# Mutating an antibody Fv against a DUF2642 domain-containing protein

The target is a DUF2642 domain-containing protein from the Cyanobacteriota/Melainabacteria group.

Target sequence: MSNVSKERLFLRQWVGERVLVVTVEHGNYSGILTNIVFDQGNRLIYIMLDDKQCLNFDQIIEITLSK

Starting Fv, with heavy (HC) and light (LC) chains each numbered sequentially: VH: QVQLVQSGAEVKKPGASVKVSCKASGYTFTDYLMHWVRQAPGQGLEWMGYIDIEIDHEKYNEKFKGKATMTSDTSASTAYMELSSLRSDDTAVYYCARSSELGGLSFAYWGQGTTVTVSS VL: DIVMTQSPSTLSASVGDRVTITCKASQSILKFLAWYQQKPGKAPKLLISDASTLESGVPSRFSGSGSGTEFTLTISSLQPDDFATYFCQQDYKPPLTFGQGTKLEIK

All structures and outcomes described here are computational predictions for the binding interface, not measurements.

Design 1. The predicted effect of LC Leu30Phe on binding is favorable. Leucine at this CDR-L1 position lies against target Phe38, while phenylalanine also reaches the neighboring Val37. The larger ring probably covers more of this hydrophobic stretch of strand. This design becomes the template, the best design so far and the base for further mutations.

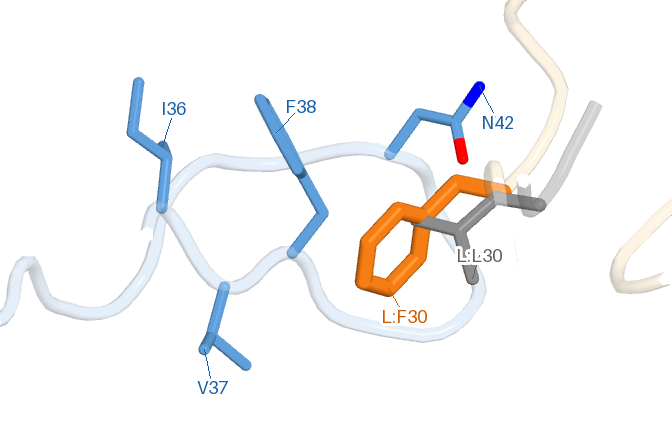
LC Leu30Phe, with the old side chain in gray, the new one in orange, and target Ile36, Val37, Phe38 and Asn42 in blue. Dashes in these pictures mark polar contacts in a single prediction; a bond that most other predictions lack is treated as absent in the text.

Design 2. With HC Lys59Tyr in place, the target is predicted to be engaged far worse than by the template. The CDR-H2 lysine forms a salt bridge with target Glu17 and a hydrogen bond to the backbone of target Val15. Tyrosine lacks the charge for that pairing, and the variant cannot be placed reliably on the target. Lysine stays.

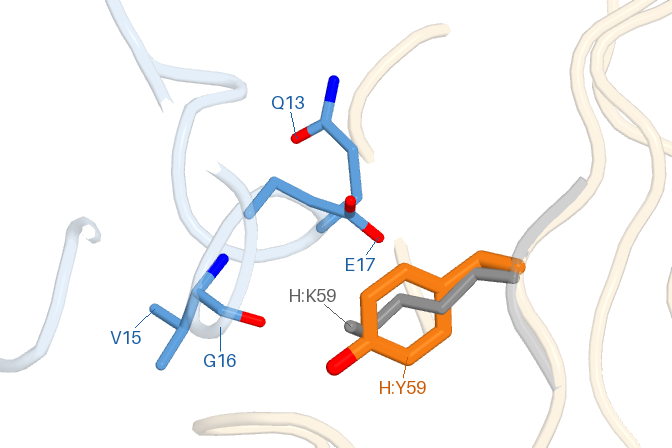
HC Lys59Tyr, overlaid on the template's pose, with target Val15 and Glu17.

Design 3. The binder bearing HC Leu33Tyr + HC Lys59Gly is expected to stick to the target far worse than the template. HC Leu33, in CDR-H1, only grazes target Gln13, whereas glycine at HC 59 deletes the side chain that holds target Val15 and Glu17. No dependable binding pose emerges. Losing the lysine is a likely cause, although the tyrosine may contribute. Neither mutation is kept.

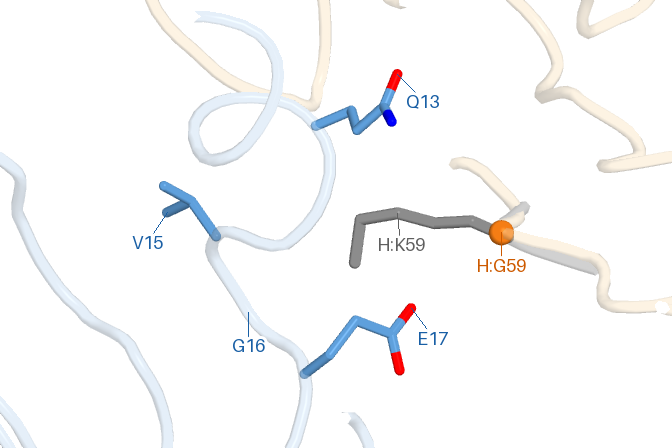
HC Lys59Gly with target Gln13, Val15, Gly16 and Glu17.

Design 4. If the template is mutated by HC Asp52Glu + LC Lys31Leu, it is predicted to bind more strongly. The CDR-H2 aspartate has no lasting contact, but glutamate, one methylene longer, hydrogen bonds to target Trp14. Nearby, HC His57 trades its hydrogen bond to target Glu17 for packing. In CDR-L1, leucine rests against target Asn42 just as lysine does. This comparison cannot divide the credit, and both mutations enter the template.

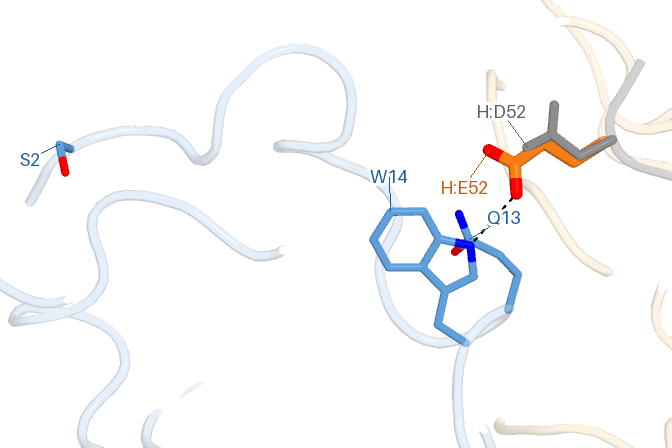
HC Asp52Glu with target Ser2, Gln13 and Trp14.

Design 5. The computed effect of HC Tyr50Ile + LC Phe30Pro on binding is severely detrimental. In the template, HC Tyr50 of CDR-H2 lies against target Gln13 and hydrogen bonds to its backbone, while LC Phe30 covers target Val37 and Phe38. Isoleucine has no hydroxyl, and proline removes the aromatic ring and may distort its loop. The variant's placement is uncertain, and either mutation could be responsible. Both are dropped.

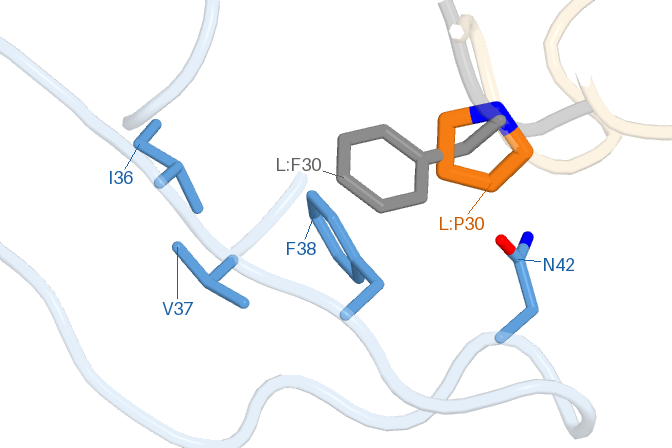
LC Phe30Pro with target Val37 and Phe38.

Design 6. With HC Glu52Asp in place, modelled binding is weaker than the template's. The shorter side chain loses target Trp14, and the return of the hydrogen bond between HC His57 and target Glu17 does not compensate. Because LC Leu31 remains, this reversal isolates a benefit of glutamate, which is retained. Both acids carry the same charge, so reach is the likely difference.

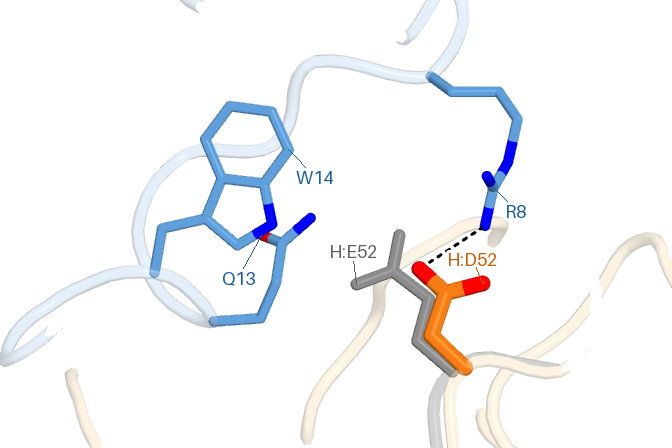
HC Glu52Asp with target Arg8, Gln13 and Trp14.

Design 7. The binder bearing HC Glu52Phe is predicted to hold the target far less well than the template. The hydrogen bond to target Trp14 disappears, and the ring finds no stable contact in exchange, although HC His57 again bonds to target Glu17. Size alone apparently cannot replace a group that accepts a hydrogen bond. The template is unchanged.

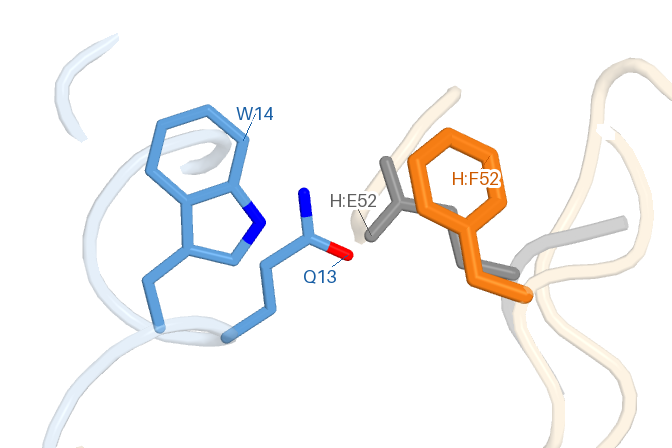
HC Glu52Phe with target Gln13 and Trp14.

Design 8. If the template receives HC Glu52Leu + HC Leu102Tyr, it is expected to bind much less strongly. Leucine at HC 52 merely brushes target Trp14. In CDR-H3, HC Leu102 sits against target Phe10, a contact that tyrosine fails to keep. LC Asp91 also loses its salt bridge to target Arg12, and LC Tyr92 its packing against target Phe38. The losses span both chains and cannot be assigned to one mutation, so both are discarded.

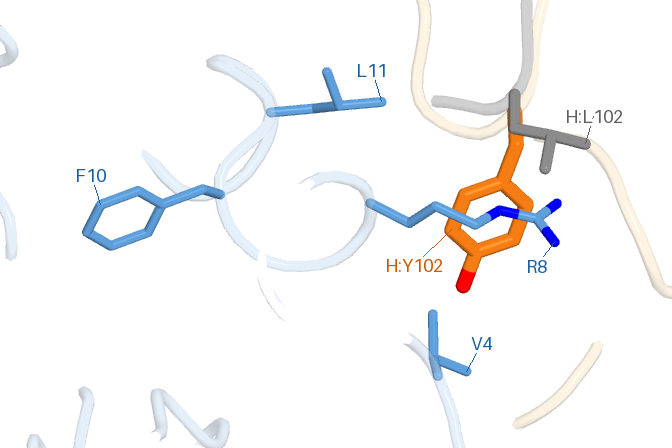
HC Leu102Tyr with target Val4, Arg8, Phe10 and Leu11.

Design 9. The predicted effect of HC Lys59Asn on binding is strongly detrimental. No trustworthy complex is obtained. Asparagine can donate hydrogen bonds, but it is neutral and probably too short to replace lysine's links to target Val15 and Glu17. Lysine is retained.

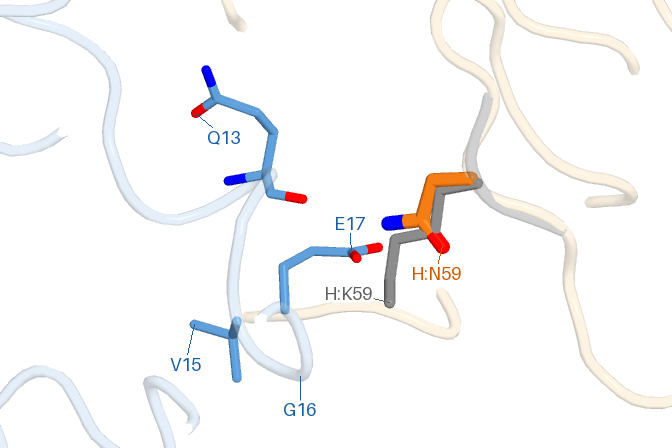
HC Lys59Asn, overlaid on the template's pose, with target Val15 and Glu17.

Design 10. With HC Tyr50Trp in place, the target is predicted to be engaged less well than by the template. Tryptophan still lies against target Gln13 but gives up the backbone hydrogen bond. HC Glu52 loses its bond to target Trp14, HC His57 its contact with target Leu65, and LC Asp91 its salt bridge to target Arg12. The bulkier ring may push the surfaces out of register, and it is not adopted.

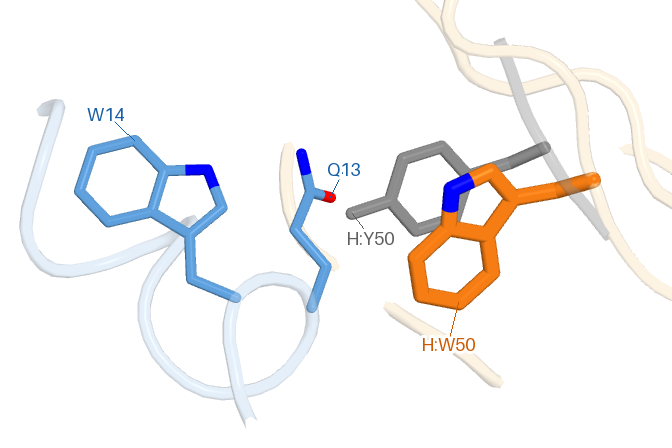
HC Tyr50Trp with target Gln13 and Trp14.

Design 11. The binder bearing HC Lys59Thr is expected to stick far worse than the template. Again the Fv finds no well-defined placement. A small hydroxyl-bearing residue fares like the aromatic and the amide, which suggests that the site at target Val15 and Glu17 needs a long, positively charged partner. The template stands.

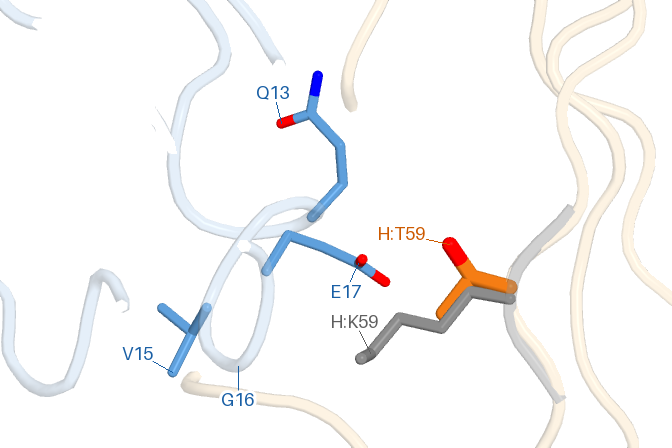
HC Lys59Thr, overlaid on the template's pose, with target Val15 and Glu17.

Design 12. If the template is mutated by LC Phe30Met, it is predicted to bind less strongly. Methionine keeps target Phe38 but misses Val37. Packing also lapses between LC Leu31 and target Asn42, LC Tyr92 and target Phe38, and HC Leu102 and target Phe10. A rigid, broad ring seems to seat this region better than a flexible chain, and phenylalanine stays.

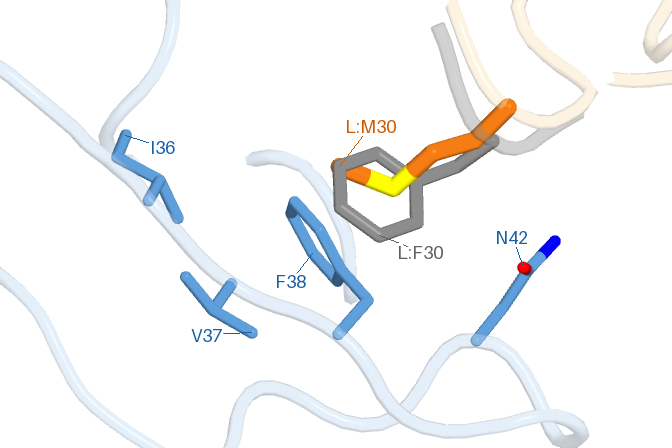
LC Phe30Met with target Val37, Phe38 and Asn42.

Design 13. The modelled effect of HC Leu102Val + LC Phe30Gly on binding is detrimental. The shorter valine leaves target Phe10 and only skims Leu9, while glycine gives up target Val37 and Phe38. LC Phe32 picks up target Asn42, but LC Tyr92 stops packing against target Arg12. Both mutations remove hydrophobic surface, so either may account for the decline. Neither is carried forward.

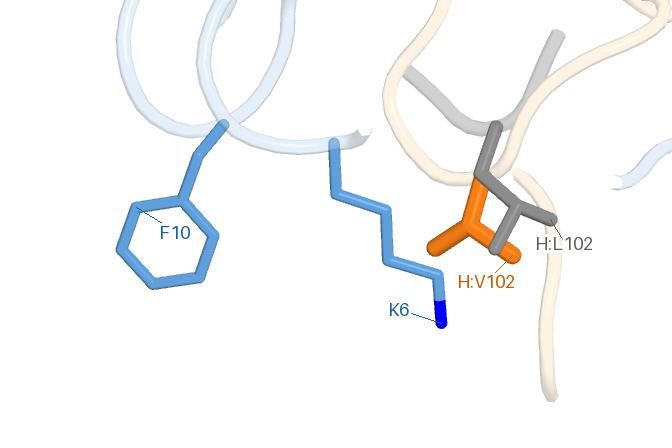
HC Leu102Val with target Lys6 and Phe10.

Design 14. With LC Phe30Leu + LC Leu31Met in place, predicted binding is far weaker than the template's. Leucine retains target Phe38 but not Val37, and LC Tyr92 also slips off target Phe38. Methionine preserves the contact with target Asn42. The direction agrees with design 1, though these contacts do not fully explain so large a drop. The pair is rejected.

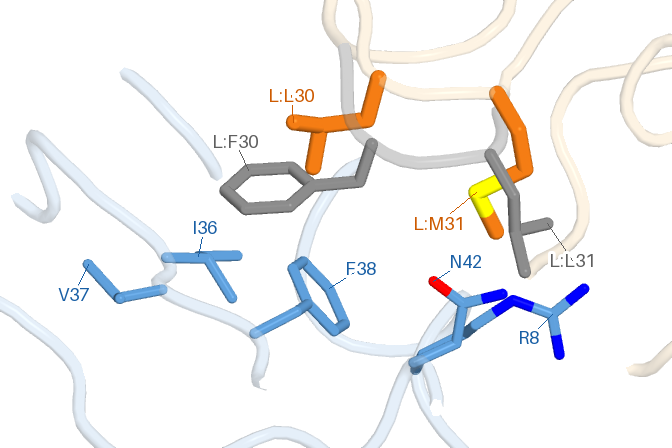
LC Phe30Leu + LC Leu31Met with target Val37, Phe38 and Asn42.

Design 15. The binder bearing LC Pro94Arg is predicted to stick to the target far worse than the template. The CDR-L3 proline nestles against target Gln13, whereas the arginine variant has no reliable pose. Proline may set the loop's shape, or a long, charged side chain may not fit here. Proline is kept.

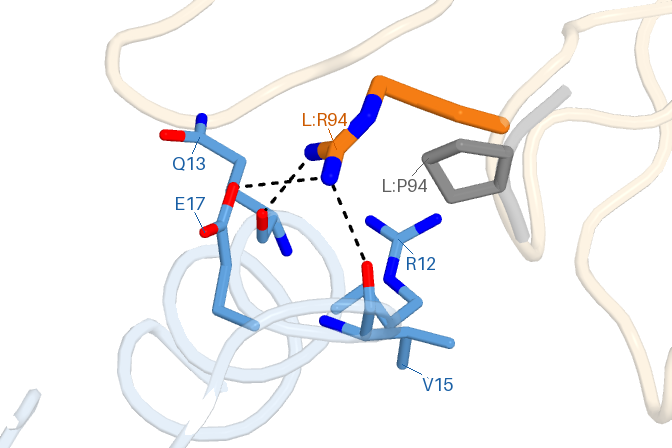
LC Pro94Arg with target Arg12, Gln13, Val15 and Glu17.

Design 16. If the template receives HC Ile55Thr + HC Gly103Phe, it is expected to bind less strongly. Threonine in CDR-H2 loses isoleucine's glancing contacts with target Trp14 and Leu65. In CDR-H3, phenylalanine presses against target Phe10, which glycine only brushes. However, HC Leu33 parts from target Gln13, and HC Glu52 loses its bond to target Trp14. The added packing seems not to repay these losses, whichever mutation causes them, and both are set aside.

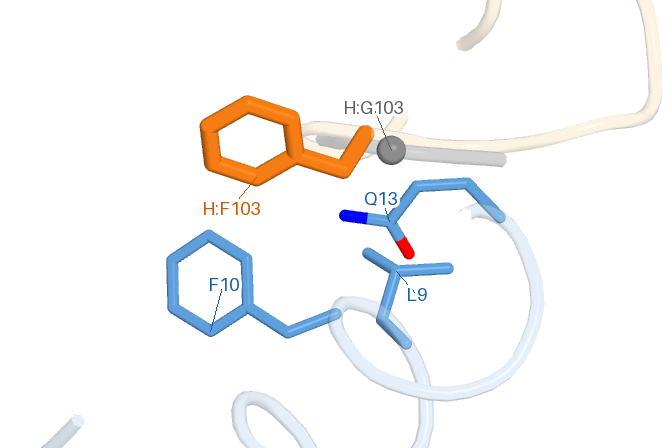
HC Gly103Phe with target Leu9, Phe10 and Gln13.

Design 17. The predicted effect of HC Tyr50Asn on binding is favorable. Asparagine hydrogen bonds to target Gln13, replacing tyrosine's packing and backbone bond. HC Glu52 now packs against target Phe10, HC Lys59 meets target Gln13, and HC His57 regains its bond to target Glu17, although LC Tyr92 loses packing against target Arg12. A compact polar residue may let CDR-H2 settle closer, consistent with the poorer result for tryptophan. This design becomes the template.

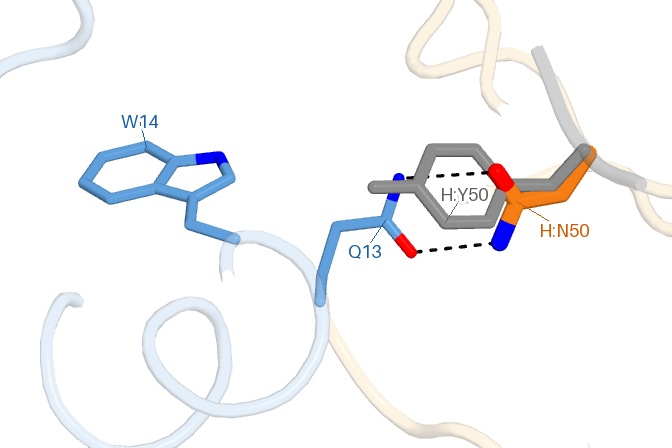
HC Tyr50Asn with target Gln13 and Trp14.

Design 18. With HC Asn50Tyr + HC Leu105Asp in place, the target is predicted to be engaged far worse than by the template. Tyrosine resumes its earlier contacts with target Gln13. In CDR-H3, leucine lies across target Arg12 and Gln13, while aspartate keeps only Gln13 and hydrogen bonds to it. The HC Gly103 backbone also bonds to that glutamine, but HC Lys59 leaves it and HC Leu102 leaves target Phe10. The reversal undoes a gain, and placing a carboxylate in a packed site may add a desolvation cost. Neither mutation is kept.

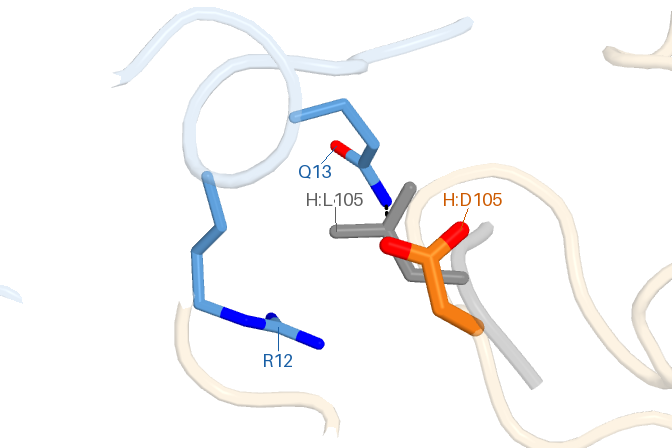
HC Leu105Asp with target Arg12 and Gln13.

The best design overall is design 17, which carries HC Tyr50Asn + HC Asp52Glu + LC Leu30Phe + LC Lys31Leu. It is predicted to bind far better than the starting Fv, and its interface is modelled with confidence.

Final sequence: VH: QVQLVQSGAEVKKPGASVKVSCKASGYTFTDYLMHWVRQAPGQGLEWMGNIEIEIDHEKYNEKFKGKATMTSDTSASTAYMELSSLRSDDTAVYYCARSSELGGLSFAYWGQGTTVTVSS VL: DIVMTQSPSTLSASVGDRVTITCKASQSIFLFLAWYQQKPGKAPKLLISDASTLESGVPSRFSGSGSGTEFTLTISSLQPDDFATYFCQQDYKPPLTFGQGTKLEIK

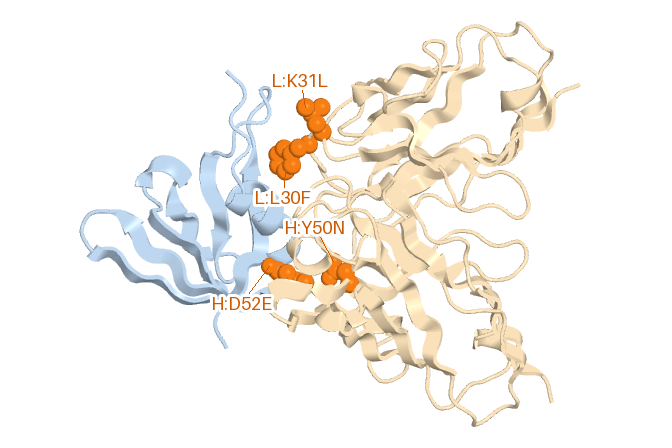
The final complex, with the target in pale blue, the binder in pale orange, and side chains that differ from the start as orange spheres.

Against this target, the predictions favor polar side chains of suitable length in CDR-H2: a compact asparagine at HC 50 for target Gln13, glutamate at HC 52 to reach target Trp14, and lysine at HC 59 for target Glu17 and the Val15 backbone. On the target's Val37 and Phe38, they favor phenylalanine at LC 30 over leucine or methionine. Leucine at LC 31 is compatible with target Asn42, but its own benefit is unproven.

Along the target's helix, the best model retains HC Leu33, HC Leu102, HC Leu105, LC Phe32 and LC Pro94 as nonpolar packing around Phe10, Arg12 and Gln13. LC Asp91 and LC Tyr92, neither of them varied, add polar bonds to target Arg12. The predictions argue against neutral replacements for HC Lys59, a shorter or nonpolar residue at HC 52, extra bulk at HC 50, and arginine at LC 94. They also discourage replacing the CDR-H3 leucines, though that evidence comes only from paired mutations.